# Interface mutations in a minibinder against a bacterial tRNA methyltransferase

The target was a bacterial tRNA (guanine-N(1)-)-methyltransferase C-terminal domain-containing protein.

Target sequence: MSLYLALVHYPVCNKKGEVVSTSITNLDIHDLARSAKTFGARGVFFVTPVPSQQWFARRIIVHWSKGVGAVYNPTRKEAVELVRLADDLEAVAEAIHEQTGRDALFVATTAKPRPNALGFAALRRRLETSDEPFCLVFGTGWGLHPELFEQVDFILEPVCGPSEYNHLSVRAAVAIVLDRLLGRSEDKREHED

Starting binder sequence: GLEEAIKWIEEKLEEKGISLEYFRQFLYFDDDDDSVQSLIAIFPEFEGAYDLAKAIIKYLRSQ

Here is the predicted structure of the unmutated complex.
């Protein structure tokens, strides 16, 4: 199976529902890379057309994957090597096609319940049985712009706890989703009971 | 020195249209050594000047 992550910085919504871009954070680069590597994802795209954001992110990626940072922390190098930049989701699709020879299926995430959302168990089964690459799409700010939900193949059910509080950071949301889809905490051979 | 390095950083950020506030938040890590590495990633001119880089990080955190 092939799973990719995309963190969208543009177009996203602010609190008022207006279209904005958000800034890439250094912590997001490192934490998404480490989570992706831990769970066996094949790539992590940071999606923004903003040149100054791309400049900053590229310098971090190069430093930790090929520069002095790679010597300083070889295990961080392994994770950061998964990190890529893309102007938009079309560029993400092109990059996945170039790497795999197949067209990716895109799965949007959201904190809000939506009708006909794909469940975690159903997506896990698709990942286990399908040869097609999948790309999970996460938003920053107050969420993905509504038009992006029209561009994806599926919408994943939200991560919810027992209370009405539903404001996970994107780094936490990514880690939880990856564990539910790819986690090995319940090895059927030895730990099922 | 520190004052000269901070002025140099501010000038370089202005050339890129990047606020000092964004840059300061971009360097924020729990681990001081990772923060120094992040500074060097953006400005490799500080490679080999570890004590100065640490001073820059401490200054930016205090602002």
């Amino acid at each position: 199976m092939s799973l990719y992550l995309a963190l969208v910085h543009y177009p996203v919504c602010n609190k008022k529902g207006e279209v904005v871009s958000t800034s890439i954070t250094n912590l997001d680069i490192h934490d998404l890379a480490r989570s992706a590597k831990t769970f066996g994802a094949r790539g992590v795209f940071f999606v923004t057309p903003v040149p100054s954001q791309q400049w900053f992110a590229r310098r971090i990626i190069v430093h930790w994957s090929k520069g002095v940072g790679a010597v300083y922390n070889p295990t961080r190098k392994e994770a950061v090597e998964l990190v890529r930049l893309a102007d938009d989701l079309e560029a993400v699709a092109e990059a996945i096609h170039e790497q795999t020879g197949r067209d990716a299926l895109f799965v949007a995430t959201t904190a809000k319940p939506r009708p006909n959302a794909l469940g975690f168990a159903a997506l896990r089964r698709r990942l286990e049985t399908s040869d097609e690459p999948f790309c999970l799409v996460f938003g920053t700010g107050w969420g993905l712009h509504p038009e992006l939900f029209e561009q994806v193949d599926f919408i994943l059910e939200p991560v919810c706890g027992p209370s009405e509080y539903n404001h996970l950071s994107v780094r936490a949301a990514v880690a939880i989703v990856l564990d539910r889809l790819l986690g090995r905490s319940e090895d059927k051979r030895e730990h099922e009971d | 020195g520190l004052e000269e390095a901070i002025k140099w950083i501010e000038e370089k950020l202005e050339e890129k249209g990047i606020s000092l506030e964004y840059f300061r938040q971009f360097l924020y890590f729990d681990d001081d050594d990772d923060s120094v590495q992040s500074l060097i990633a953006i400005f490799p001119e500080f490679e080999g000047a570890y004590d100065l880089a640490k001073a820059i990080i401490k200054y930016l955190r205090s602002q």

All structures and binding outcomes described here were computational predictions, and none was measured experimentally.

## The binder's third helix and target His63

The first design, p.Gln37His, in short, likely left predicted binding unchanged. Binder Gln37, in the third helix, had hydrogen-bonded to target His63 and rested against Trp64 and Tyr72. Histidine, which can also donate and accept hydrogen bonds, kept these partners and reached target Val68 without evident benefit. The starting design was retained.

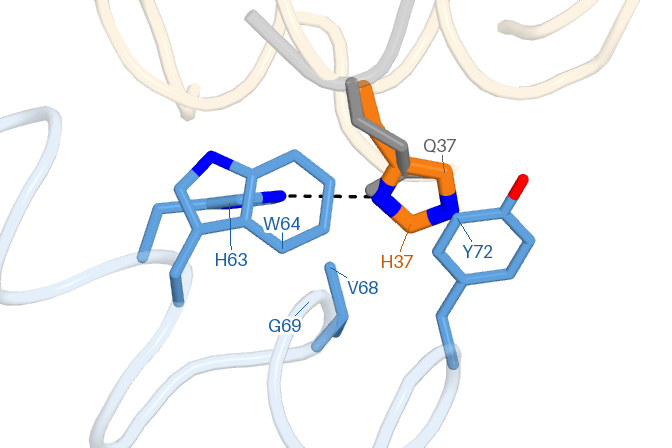
Binder p.Gln37His, with the old side chain in gray, the new one in orange, and target His63, Trp64, Val68 and Tyr72 in blue. In every panel, a dashed line is a polar contact in that particular model; some don't hold up in repeat predictions, and the text doesn't count them.

For p.Phe29Leu + p.Ala41Val, the predicted change in binding was a large decrease. Binder loop residue Phe29 had lain against target Asn26 and Leu27, and third-helix Ala41 against target Ile60 and His63. The mutant could not be placed reliably and was discarded. Losing an aromatic ring or putting a β-branched residue in a helix could each have contributed.

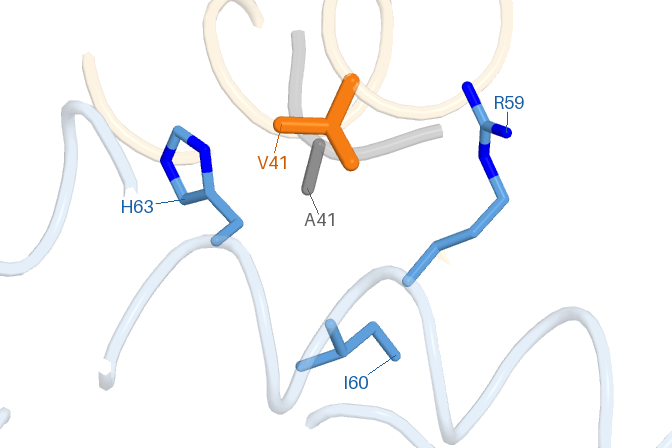
Binder p.Ala41Val beside target Arg59, Ile60 and His63.

Introducing p.Gln37Met lowered the binder's predicted affinity, and the mutation was dropped. Methionine resembles glutamine in length but lacks its amide. The complex was too uncertain to interpret, although the tolerance of histidine suggested that side-chain hydrogen bonding to target His63 mattered.

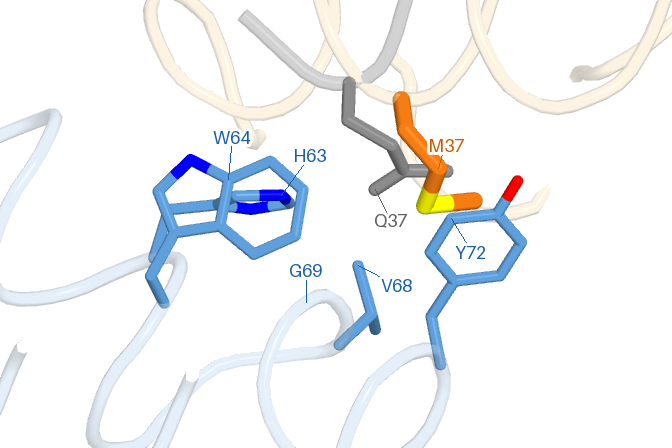
Binder p.Gln37Met near target His63, Trp64, Val68 and Tyr72.

The pair p.Gln37Tyr + p.Ala41Leu, placed in the starting design, shifted modelled binding very unfavorably and was not kept. Both mutations enlarged binder side chains facing target His63, one helical turn apart. Crowding was plausible, but no dependable structure emerged to support it or implicate either mutation.

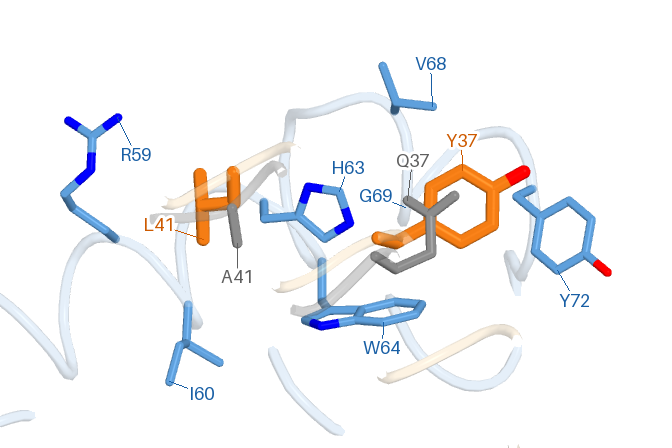
Binder p.Gln37Tyr + p.Ala41Leu with target Ile60, His63, Trp64 and Tyr72.

## Contacts at target Trp55 and Val68

In brief, p.Lys16Gln likely made no difference to predicted binding and was not adopted. Glutamine at this first-helix position leaned on target Trp55 as lysine had, suggesting that the positive charge was dispensable. Binder Phe29 lost contact with target Leu27, and binder Ala41 with target Ile60, at no apparent cost.

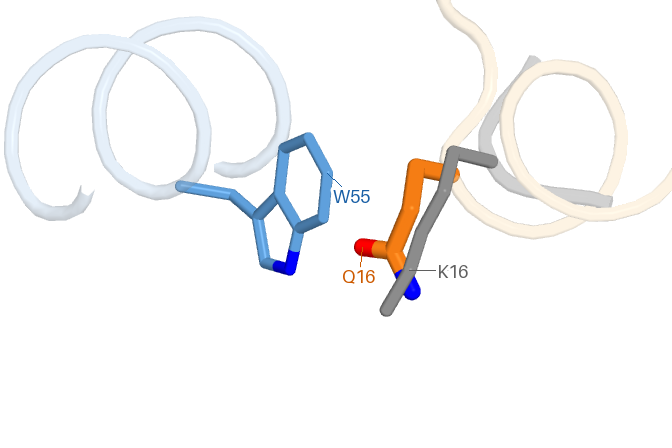
Binder p.Lys16Gln next to target Trp55.

The computed change in binding for p.Glu47Asp was negligible. Binder Glu47, in a loop, had rested on target Val68, which the shorter aspartate only grazed. That contact therefore seemed to contribute little, and Glu47 stayed.

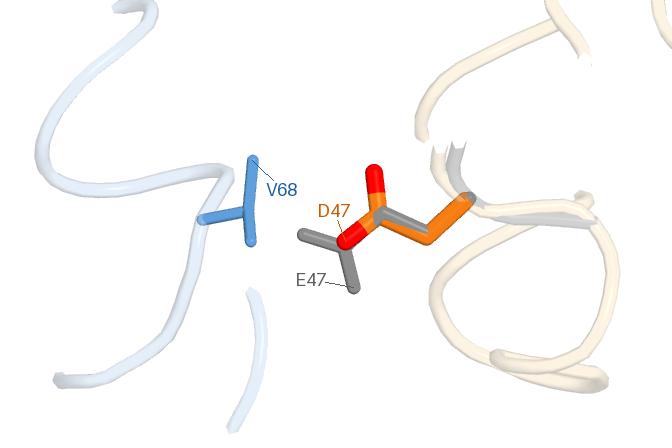
Binder p.Glu47Asp next to target Val68.

Introducing p.Lys16Arg + p.Ile42Val kept predicted affinity about level. Binder Arg16 still lay against target Trp55. In the third helix, the smaller Val42 no longer reached target Ile60, but preserved packing with target Trp55 and Phe56 and the backbone hydrogen bond to Arg59, which apparently sufficed. Neither mutation was carried forward.

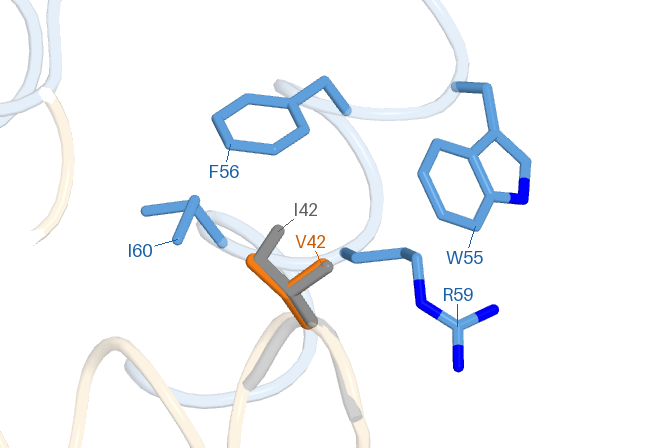
Binder p.Ile42Val among target Trp55, Phe56, Arg59 and Ile60.

## The surface around target Asn26, Phe56 and Ile60

When placed in the starting design, p.Ala41Gln shifted predicted binding very favorably, giving the new best design so far. Binder Gln41 kept alanine's contacts with target Ile60 and His63 and added a hydrogen bond to Trp64. Its methylene groups and polar tip probably suited a site offering both nonpolar surface and an indole NH.

Elsewhere, binder Asp34 gained a backbone hydrogen bond to target Tyr72, and binder Glu45 a salt bridge with target Arg59. Binder Phe26 lost its backbone hydrogen bond to target Asn26, and binder Phe29 left target Asn26 and Leu27, so the benefit may have involved a wider adjustment.

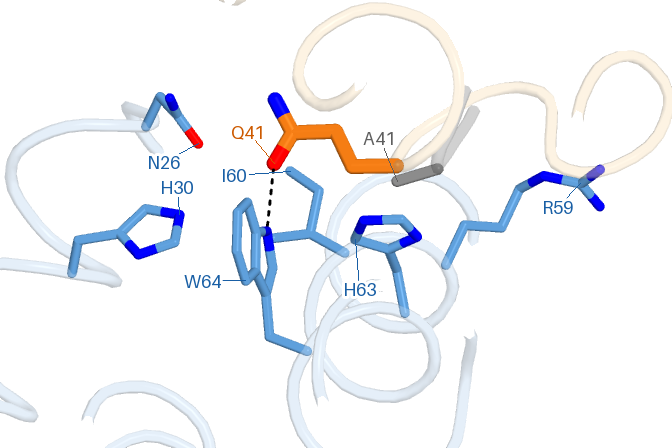
Binder p.Ala41Gln with target Asn26, Ile60, His63 and Trp64.

Put briefly, p.Phe43Thr was predicted to bind far worse and was rejected. Binder Phe43, in the loop after the third helix, had only brushed target Trp55 and Arg59, so its contacts did not explain the result. The mutant had no reliable bound position; the ring may have supported the binder's own fold.

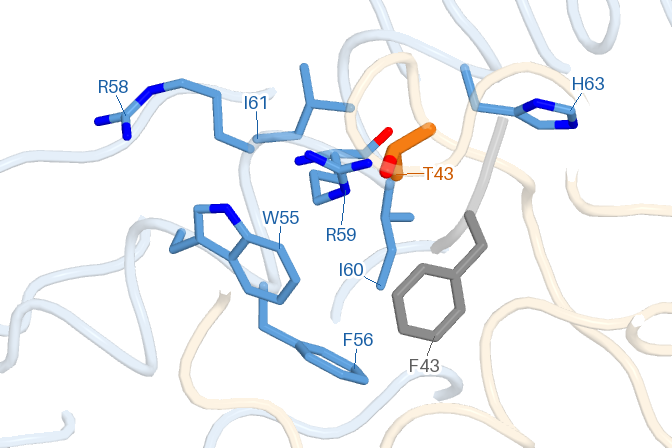
Binder p.Phe43Thr, overlaid on the earlier design's pose, with target Trp55, Phe56, Arg59 and Ile60.

For p.Phe26His + p.Glu45Asp, the modelled change in binding was a steep decrease, and neither was kept. Binder Phe26, in the second helix, had contacted target Thr25, Asn26, Phe56 and Ile60, while loop residue Glu45 paired with target Arg59. A more polar ring or a shorter acid might have disturbed these interactions, but the uncertain complex left the cause open.

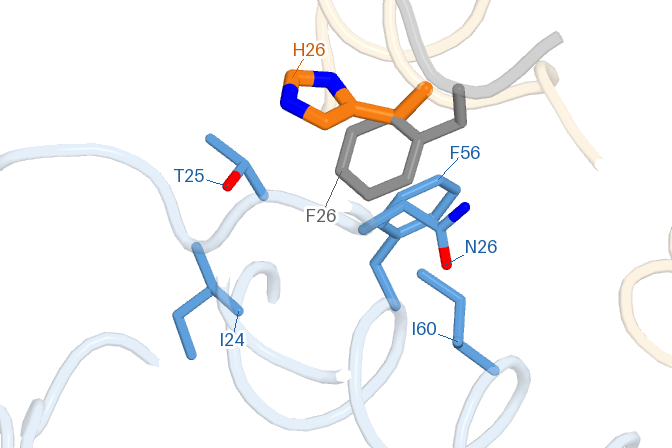
Binder p.Phe26His among target Thr25, Asn26, Phe56 and Ile60.

Introducing p.Phe26Asn + p.Gln37His greatly raised predicted affinity, and both joined Gln41 in the best design so far. Binder Asn26 gave up phenylalanine's contacts with target Thr25 and Ile60, still touched target Asn26 and Phe56, and hydrogen-bonded to the backbone of target Asn26. Binder His37 kept glutamine's hydrogen bond to target His63 and its packing against Trp64 and Tyr72.

In the intervening binder loop, Tyr28 met target Leu27, while Asp30 and Asp33 formed salt bridges with target Arg34 and Arg76, respectively. Binder Asp34 lost a hydrogen bond to target Tyr72. The small amide at position 26 may have let this loop settle closer. However, p.Gln37His had been neutral only in a different background, so neither mutation could be credited alone.

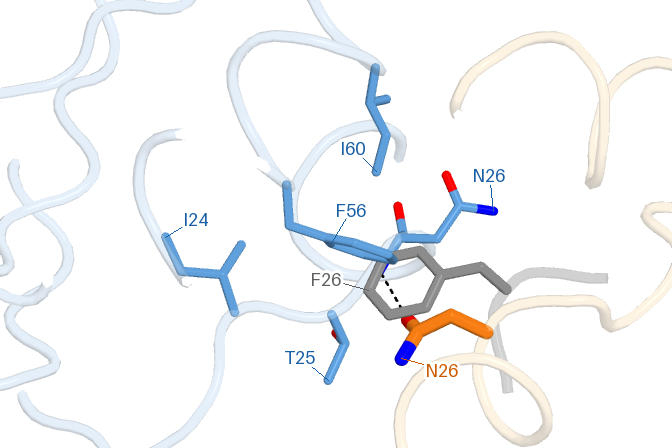
Binder p.Phe26Asn among target Thr25, Asn26, Phe56 and Ile60.

Placed in the best design so far, p.Phe23Tyr shifted computed binding unfavorably and was dropped. Either ring at this second-helix position lay against target Phe56, so the contacts offered no explanation. The added hydroxyl may have been costly to bury.

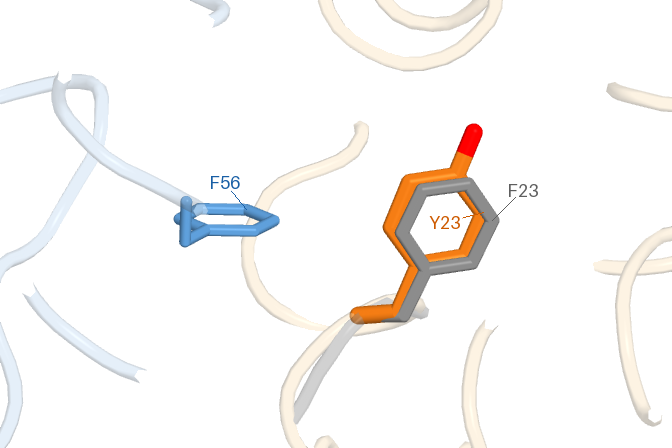
Binder p.Phe23Tyr beside target Phe56.

## The binder's first helix and loops

In short, p.Lys16Tyr + p.Glu47Gln likely left predicted binding as it was, and the pair was not adopted. Binder Tyr16 maintained contact with target Trp55, whereas Gln47 scarcely reached target Val68. Binder Phe29 gained contact with target His30, and binder Asp30 came near target Asp31, a like charge. Small gains and losses may have cancelled.

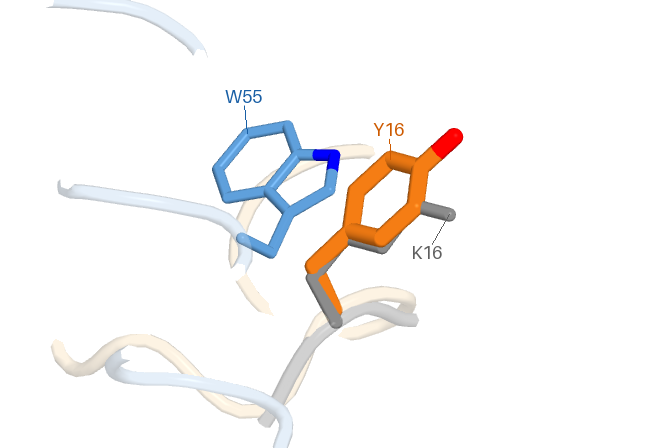
Binder p.Lys16Tyr beside target Trp55.

The predicted change in binding for p.Lys16Ser was essentially none. Even this small polar residue touched target Trp55, suggesting that binder position 16 demanded no particular length. Lysine was retained.

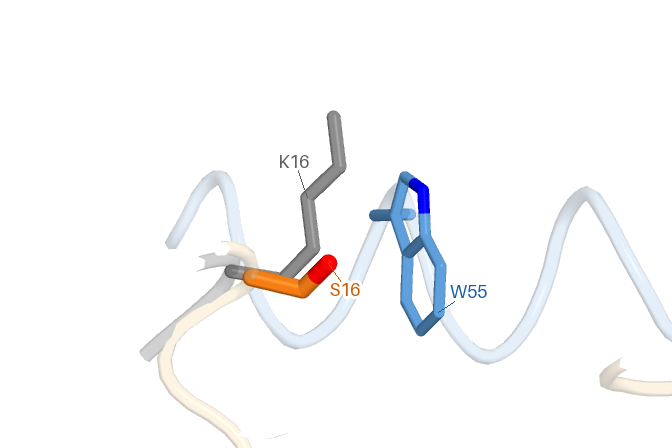
Binder p.Lys16Ser near target Trp55.

Introducing p.Tyr28Lys lowered modelled affinity, so Tyr28 stayed. Its ring had covered target Leu27 from the binder loop, whereas lysine only skimmed target Asn26 and Leu27. Binder Asp33 lost its salt bridge with target Arg76, binder Asp34 its backbone hydrogen bond to target Tyr72, and binder Tyr22 its packing against target Ile24. A new backbone hydrogen bond between binder Asn26 and target Asn26, and contact between binder His37 and target Val68, did not compensate. A flexible cation may have unsettled this acidic loop.

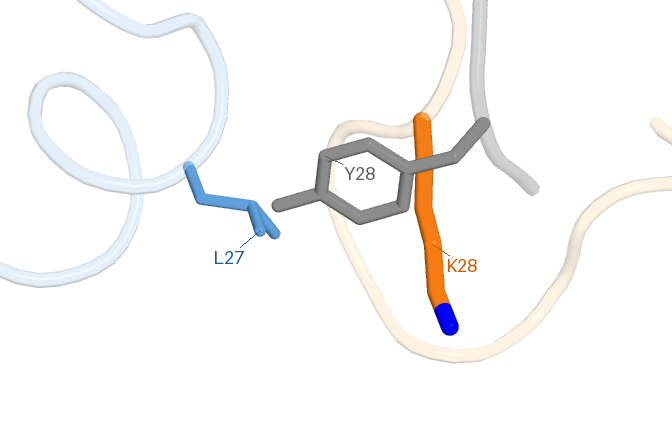
Binder p.Tyr28Lys beside target Leu27.

The pair p.Lys16Asn + p.Ala49Asn, added to the best design so far, left predicted binding about where it was and was not kept. Binder Asn16 both touched and hydrogen-bonded to target Trp55, while loop position 49 had no persistent target contact before or after. Binder Phe29 and Ile42 gained packing against target His30 and Arg59, respectively, without evident benefit.

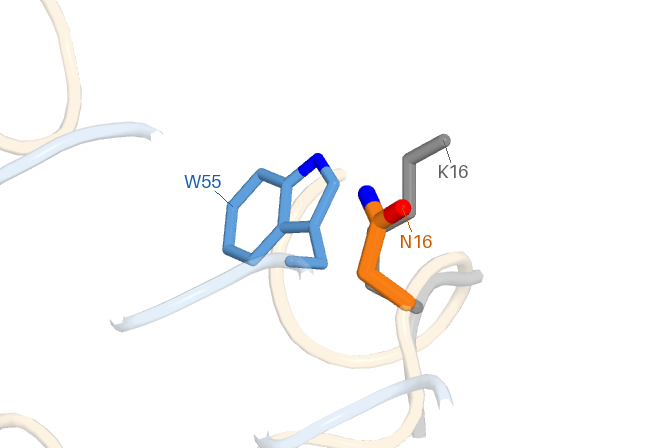
Binder p.Lys16Asn next to target Trp55.

## Binder position 41 and the loops flanking the second helix

In summary, p.Ile18Leu + p.Gln41Ala likely did not alter predicted binding, and neither was adopted. Binder Leu18 kept isoleucine's contacts with target Trp55 and Phe56 and added Ser52. Binder Ala41 touched only target His63, losing Ile60 and the hydrogen bonds that glutamine made here with target Asn26 and Trp64.

Binder Tyr22 and Tyr28 lost packing against target Ile24 and Leu27, and binder Asp30 lost its bridge to target Arg34. Conversely, binder Asn26 and Asp34 gained hydrogen bonds to target Asn26 and Tyr72, and binder His37 settled against target His63. Either Leu18 and these gains offset the loss of glutamine, or Gln41 mattered less in this background.

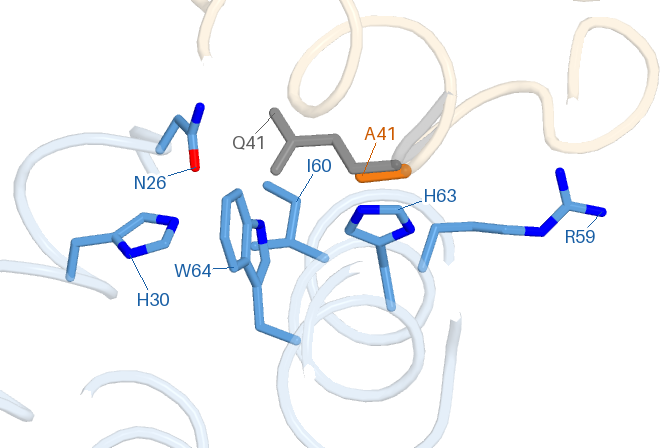
Binder p.Gln41Ala with target Asn26, Ile60, His63 and Trp64.

For p.Leu27Val + p.Gln41Ala, the computed change in binding was a decrease, and the pair was discarded. Binder loop position 27 made no lasting target contact with either side chain, and Ala41 again retained only target His63. Binder Phe29 reached target Leu27 and His30, and binder Asn26 gained a backbone hydrogen bond to target Asn26.

However, binder Tyr28 left target Leu27, and the salt bridges to target Arg34 and Arg76 both disappeared. The Arg76 bridge had survived in the preceding neutral design and had also been lost with p.Tyr28Lys. This suggested that it mattered, although neither mutation could be blamed individually.

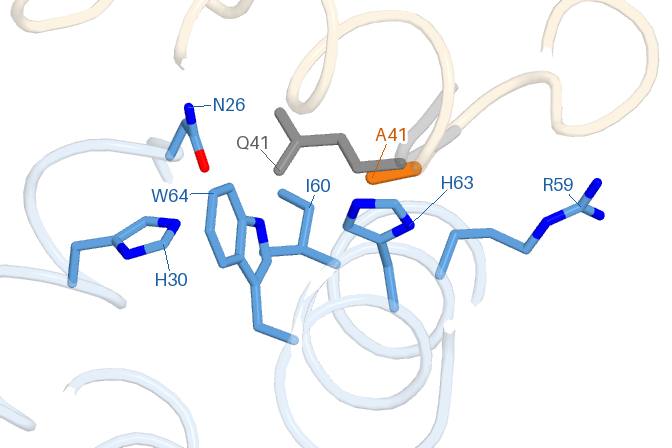
Binder p.Gln41Ala near target Asn26, His30, Ile60, His63 and Trp64.

## The interface as a whole

The best design overall carried p.Phe26Asn + p.Gln37His + p.Ala41Gln. It was predicted to bind far better than the starting design, with a confidently modelled interface.

Final binder sequence: GLEEAIKWIEEKLEEKGISLEYFRQNLYFDDDDDSVHSLIQIFPEFEGAYDLAKAIIKYLRSQ

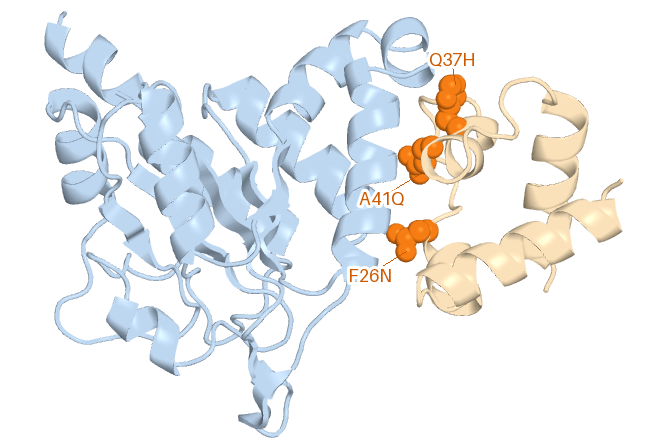
The whole final complex, with the target in pale blue, the binder in pale orange and the side chains that differ from the start as orange spheres.

The predictions favored hydrogen-bonding side chains set within a nonpolar interface: asparagine at binder position 26 facing the backbone of target Asn26, histidine or possibly glutamine at 37 facing target His63, and glutamine at 41 reaching target Asn26 and Trp64, although alanine was tolerated there alongside Leu18. In the binder loop, they favored aromatic Tyr28 against target Leu27 and acidic residues facing the target's arginines, especially Asp33 opposite target Arg76.

Binder Ile18, Tyr22, Phe23 and Ile42 covered the target's Trp55 and Phe56 patch, and conservative aliphatic replacements at 18 and 42 were tolerated in the pairs tried. Binder positions 16 and 47 accepted every replacement without predicted gain. The predictions disfavored tyrosine at binder position 23, lysine at 28, methionine at 37 and, strongly, threonine in place of Phe43. They also strongly disfavored the combinations containing His26, Val41 or Leu41, although those residues were never tested alone.